The target was a ricin B lectin domain-containing protein from Rhizopogon.

Target sequence: MSAFPSSGVYAIKFVKLGCYAAIPKGENILEGLYRTMEPVAIKWELKYVDESTDERVCTLTDIDSEDCLGVASVQSNMPVQRMSPTQEWKLKRTDEGFAIYQVANDITYAWSLSQAGEPVLISESMPLQSWAFE

Starting minibinder sequence: MEREAARRELAELRAEFERRRAAYERGEFTPEDYRAIISVLKRIVALHNRFGGRLPGVEDLLNEVLEFLRDYQRRRRAQ

Backbone model:
């Protein structure tokens, strides 16, 4: 049971595997990478849009490039990527951390990772995966 | 020149996707086939970003790959 993280700068860990939401060299697609894979972007500035509600809405910004994490469209299996303009993400508490998601047509599309070295995709498939802000 | 190279890459990505989908339809789908489709997804998203729909066929292939993955995941859960 974790308190919501405050606005600030974090690495975002995939709890199941212990790898990080990060960008490999020469790419803009967010992947699950261990630090030994030498990602070029791994720290994200979390800023809440509205902290007054249980619906924690935020942005996640690459601290070096000022591009934000988003998706080209809100569909299952769309990769999360570093892009413009800014997009909003919602945080929901899970047993081991937080789900990170967007909603379209009353469907929740949450960050999903199958293996280290693969893209982080949004997915309507269950169960929700846990991410930790460090 | 850049557009012509992108059209060739799109054709290669479509051919690669079709080979892997055919393997799935034959009951011969492997973890390597899945990884290949994920690689196609990454590359088609990169083309989509570069050309923003100005390269015919990019969005169609992207949507086909996304739908395949959705059907694949649904069938795995049912098993």
């Amino acid at each position: 049971m974790s308190a919501f993280p405050s606005s600030g700068v974090y690495a975002i860990k995939f709890v199941k595997l212990g790898c990080y939401a990060a960008i490999p060299k020469g790419e803009n697609i967010l992947e699950g990478l261990y630090r030994t894979m030498e990602p070029v972007a791994i720290k994200w500035e979390l800023k809440y849009v509205d902290e007054s509600t249980d619906e924690r809405v935020c942005t996640l910004t690459d601290i070096d490039s000022e591009d934000c994490l988003g998706v080209a469209s809100v569909q299952s299996n769309m990769p999360v990527q570093r892009m413009s303009p800014t997009q909003e993400w919602k945080l929901k508490r899970t047993d081991e951390g937080f789900a990170i998601y967007q909603v379209a047509n009353d469907i929740t599309y949450a960050w999903s990772l199958s293996q280290a070295g693969e893209p982080v995709l949004i997915s309507e498939s269950m169960p929700l995966q846990s991410w930790a802000f460090e | 020149m850049e557009r012509e190279a992108a059209r060739r890459e799109l054709a290669e990505l479509r051919a690669e996707f079709e080979r892997r989908r055919a393997a799935y339809e034959r009951g011969e789908f492997t973890p390597e086939d899945y990884r290949a489709i994920i690689s196609v997804l990454k590359r088609i998203v990169a083309l989509h970003n570069r050309f923003g729909g100005r390269l015919p066929g990019v969005e169609d292939l992207l949507n086909e790959v996304l739908e395949f993955l959705r059907d694949y995941q649904r069938r795995r859960r049912a098993q």

All structures, and all judgments of whether an edit strengthened, weakened or preserved binding, were computed rather than measured.

The first design combined the binder edits I38Y and L66S, and its predicted grip on the target was far looser than that of the starting template. Ile38, on helix 2, had rested against target Pro119, and Leu66, on helix 3, against target Gln75, Asn77 and Met78. The variant could not be placed reliably on the target. A bulky tyrosine or a short, polar serine may have disrupted this packing, but their effects could not be separated.

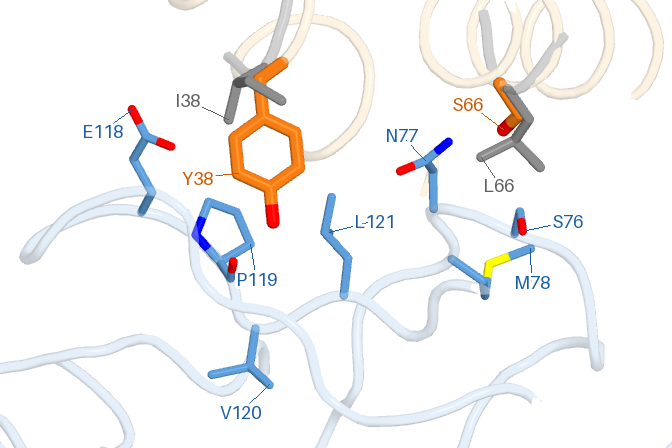
I38Y and L66S overlaid on the template's pose, with old side chains gray, new ones orange, and target Ser76 to Met78 and Glu118 to Leu121 blue. These views use one predicted model apiece and draw its polar contacts as dashes; the text follows the consensus of the predictions, so the two can differ.

With R70D, on helix 3, predicted engagement with the target intensified. Arg70 had formed a salt bridge with target Glu124, whereas Asp70 only grazed target Ser76 and Asn77. These contacts did not explain the gain. The variant became the template.

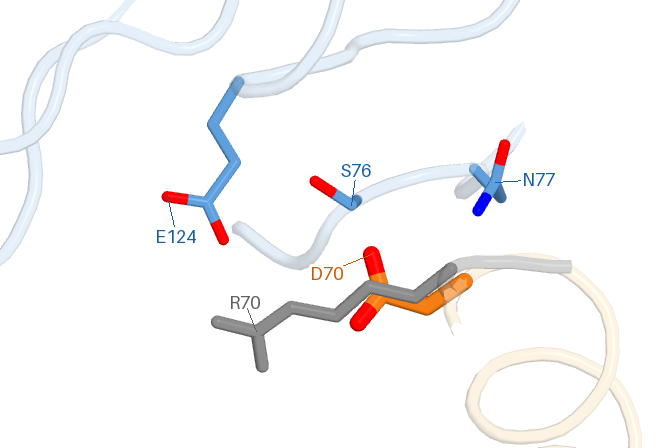
R70D beside target Ser76, Asn77 and Glu124.

In the L66R variant, modelled recognition of the target was poorer. Arginine kept the leucine's three packing partners and added hydrogen bonds to target Gln75 and the backbone of Ser76. Binder Leu62 also reached target Met78, and binder Asp70 hydrogen-bonded to target Ser125. The added contacts did not account for the decline, and Leu66 was retained.

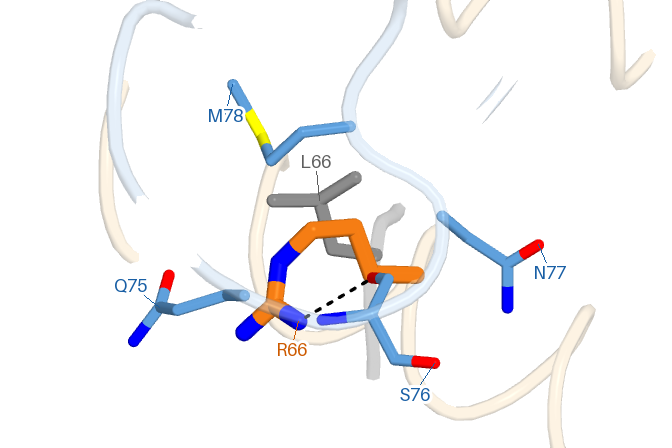
L66R with target Gln75, Ser76, Asn77 and Met78.

The L66F variant was predicted to bind the target far worse than the template. Leucine's packing against target Gln75, Asn77 and Met78 gave way to a complex with no dependable arrangement, suggesting that a rigid aromatic ring suited this loop poorly.

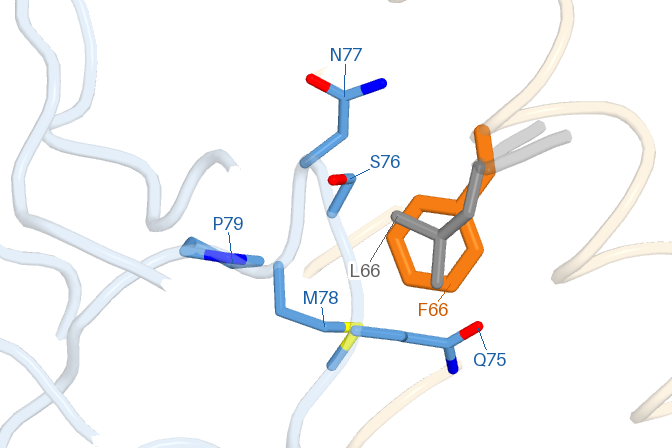
L66F alongside target Gln75 through Pro79.

I38L improved predicted binding to the target. Leucine preserved the isoleucine's contact with target Pro119 and also lay against Glu118. The two side chains are equal in size, so branching farther from the backbone probably gave a better fit to this target loop. The edit joined R70D in the template.

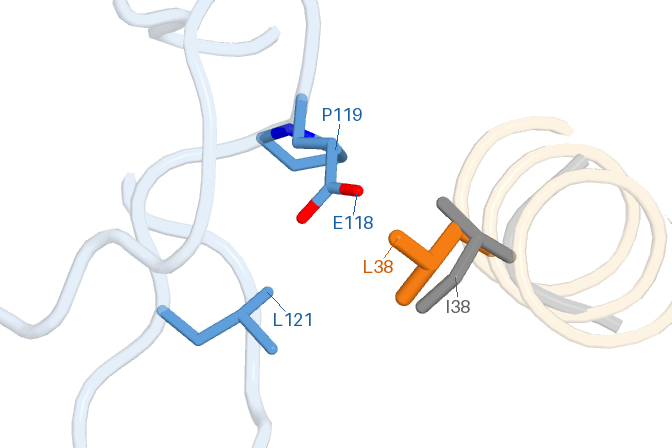
I38L near target Glu118, Pro119 and Leu121.

The next design paired N63S with L66Q on helix 3, and its computed grip was much looser. Asn63 had brushed target Gln75, while Ser63 made no lasting contact. Gln66 still met target Asn77 but lost Met78. New contacts from binder Leu41, Gln73 and Arg77 did not compensate. Loss of nonpolar packing on the methionine was a plausible cause, although neither edit was tested alone.

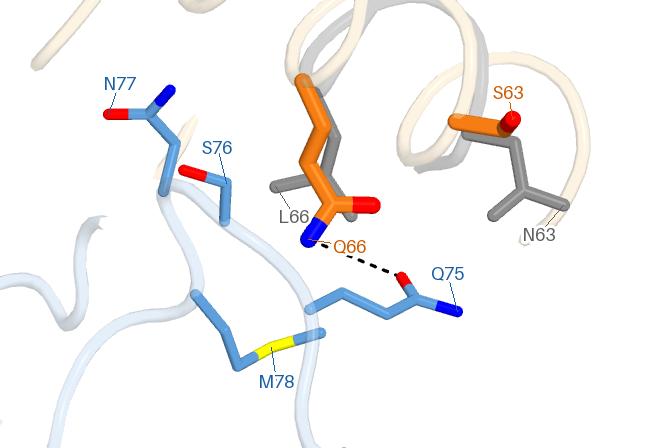
N63S and L66Q with target Gln75 through Met78.

With R74A, predicted engagement remained about steady. Neither arginine nor alanine at this helix 3 position touched the target consistently, and a new hydrogen bond from binder Arg77 to target Ser125 brought no evident benefit. The edit was not kept.

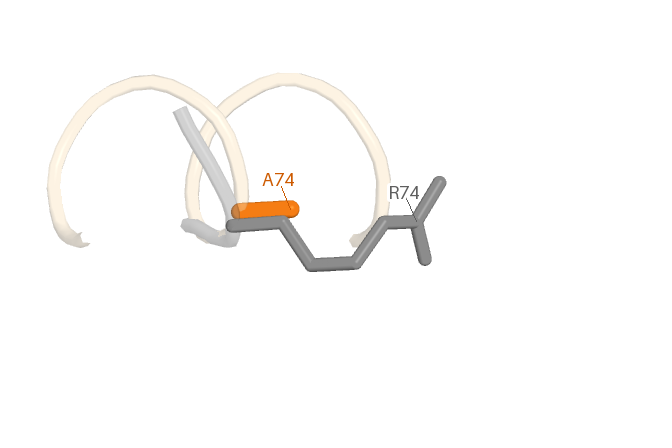
R74A, with no target residue near enough to be drawn.

In the L41F variant, predicted recognition was far poorer. Leu41, on helix 2, had sat against target Pro79, and with phenylalanine no reliable binding position emerged. The space beside the proline may have been too tight for the ring.

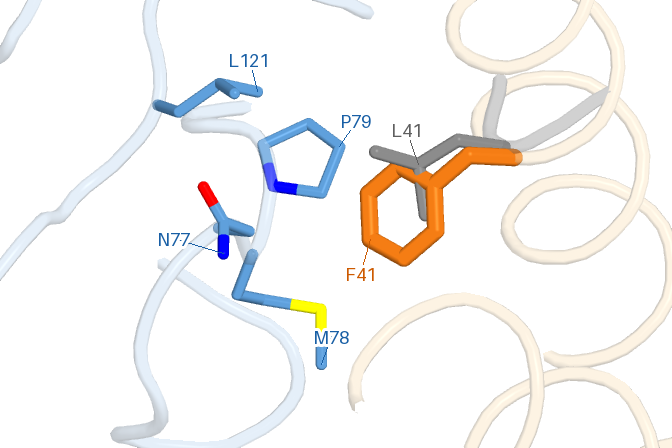
L41F overlaid on the template's pose, with target Asn77, Met78, Pro79 and Leu121.

The L41R variant was expected to bind far worse than the template. It too lacked a well-defined complex in place of the one in which leucine met target Pro79. Together, the two substitutions suggested that this nonpolar patch favored a moderately sized aliphatic side chain over a larger or charged one.

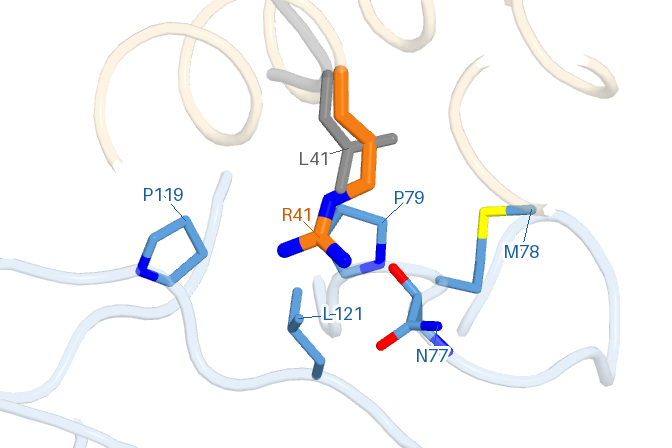
L41R overlaid on the template's pose, with target Asn77 to Pro79, Pro119 and Leu121.

L66F, now made on the template carrying Leu38, greatly impaired modelled binding. This time the phenylalanine could be placed, and it touched target Gln75 as well as Asn77 and Met78, the leucine's partners in this template. The wider contact did not explain the loss, but both phenylalanine designs were consistent with a mismatch in shape.

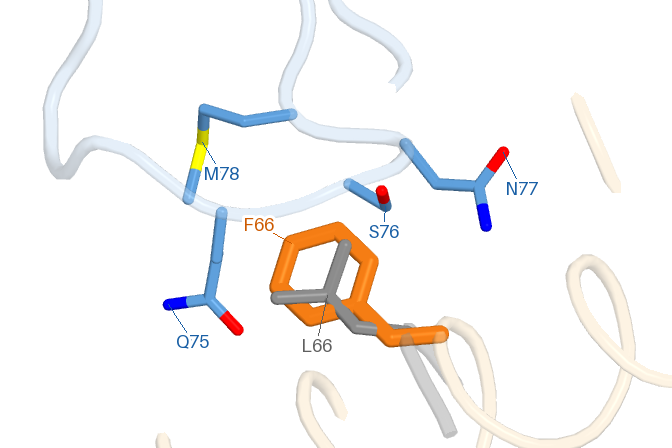
L66F beside target Gln75, Ser76, Asn77 and Met78.

The V45H variant's predicted grip was far looser than before. Val45, on helix 2, had nestled against target Ile29 and Pro79, whereas the histidine variant could not be positioned with confidence. A larger, polar ring was probably hard to accommodate against these two nonpolar residues.

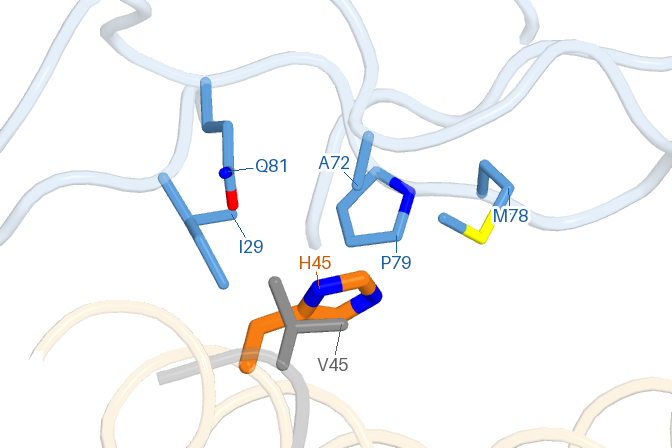
V45H among target Ile29, Ala72, Met78, Pro79 and Gln81.

With Y34D, on helix 2, computed engagement faded sharply. Tyr34 had only skimmed target Ser114 and Glu118, and Asp34 held no stable contact, although binder Arg77 gained a hydrogen bond to target Ser125. Because so little packing was lost, repulsion between the aspartate and target Glu118 was a plausible explanation.

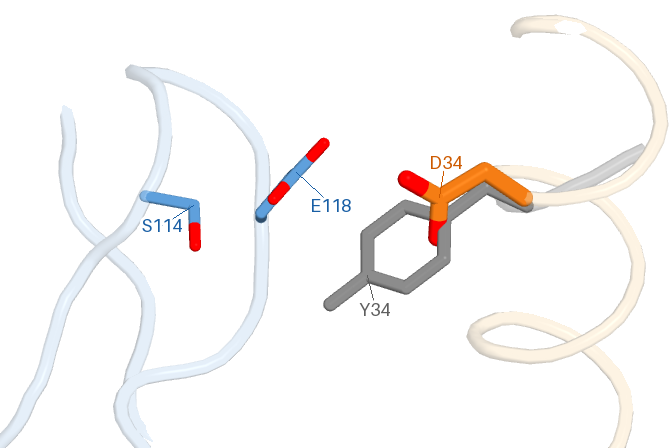
Y34D near target Ser114 and Glu118.

In the V45A variant, predicted recognition was essentially intact. Alanine kept the contact with target Pro79 but gave up Ile29, and binder Lys42 no longer leaned on target Pro119. In exchange, binder Leu41 reached target Leu121, while binder Asn49 packed against target Gln81 and hydrogen-bonded to the backbone of Arg82. Gains and losses appeared to cancel, and the template kept Val45.

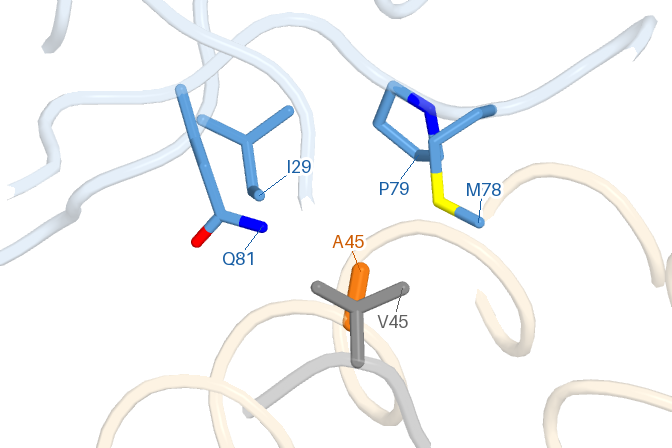
V45A with target Ile29, Met78, Pro79 and Gln81.

The L66N variant was predicted to bind much worse. Where leucine had covered target Asn77 and Met78, asparagine yielded no trustworthy complex. The two side chains are of broadly similar size, which pointed to the loss of nonpolar surface as the cause.

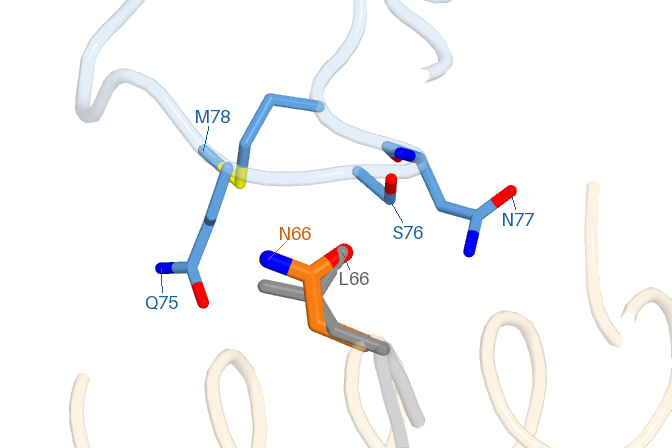
L66N alongside target Gln75 through Met78.

Y34R and V45A together improved computed binding. Arg34 replaced the tyrosine's glancing contacts with a salt bridge to target Glu118, while the other contact changes matched those of V45A alone. Since that edit had been neutral by itself, the gain probably came from the arginine, although it was never tested without Ala45. Charge complementarity would also explain the opposite result with Asp34. Both edits entered the template.

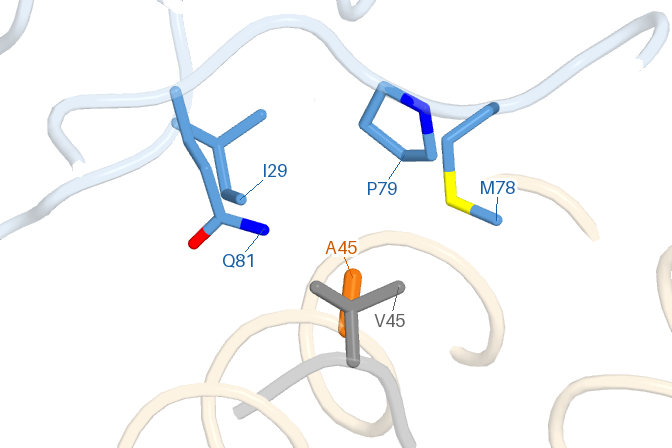
The V45A edit of this pair, with target Ile29, Met78, Pro79 and Gln81.

When L66R was made on this template, the predicted grip was neither appreciably tighter nor looser. Arginine retained the leucine's packing on target Gln75, Asn77 and Met78, extended it to Ser76, and again hydrogen-bonded to Gln75 and the Ser76 backbone. Binder Leu62 once more reached target Met78. Arginine's long aliphatic stem may have partly stood in for leucine, but the contacts did not clearly show why it cost less here than before. Leu66 stayed.

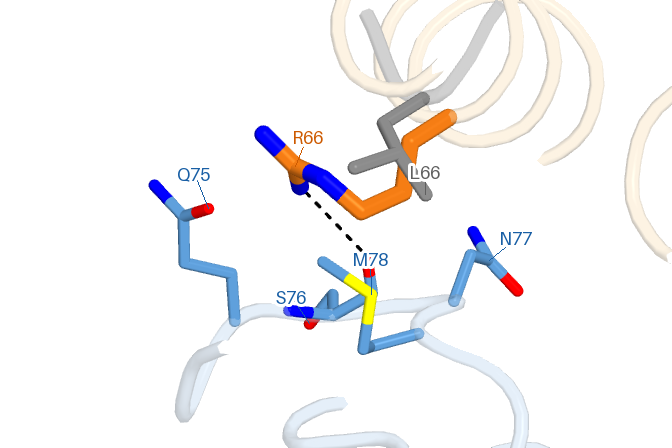
L66R beside target Gln75 through Met78.

The best design overall carried Y34R, I38L, V45A and R70D. It had a confidently modelled interface and was predicted to bind far better than the starting minibinder.

Final sequence: MEREAARRELAELRAEFERRRAAYERGEFTPEDRRAILSVLKRIAALHNRFGGRLPGVEDLLNEVLEFLDDYQRRRRAQ

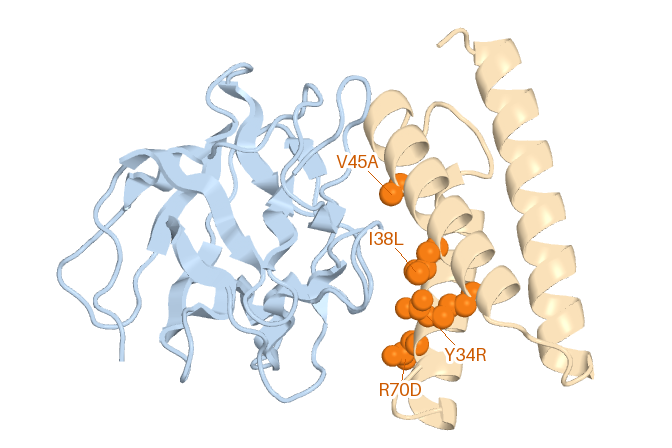
The whole final complex, with the target pale blue, the binder pale orange and the side chains changed from the start as orange spheres.

Overall, the predictions favored a compact aliphatic center flanked by polar contacts. On helix 2, binder Leu38 lay against target Glu118, Leu41 against target Pro79 and Leu121, and Ala45 against target Pro79, with valine serving about equally at position 45. Positive charge suited the nearby acidic residues, with binder Arg34 pairing with target Glu118 and binder Lys42 with target Glu27 and Glu31. On helix 3, Leu66 covered target Gln75, Asn77 and Met78, and no replacement surpassed it. Binder Asn49 hydrogen-bonded to target Gln81 and Arg82, and binder Leu69 and Gln73 engaged target Asn77, although these three, like Lys42, were never varied.

Aspartate was preferred to arginine at binder position 70 for reasons that remained unclear, and alanine at position 74 made little difference. The predictions argued against aspartate at 34, phenylalanine or arginine at 41, histidine at 45, and an aromatic or short polar side chain at 66. Additional contacts alone were not a reliable sign of better predicted binding.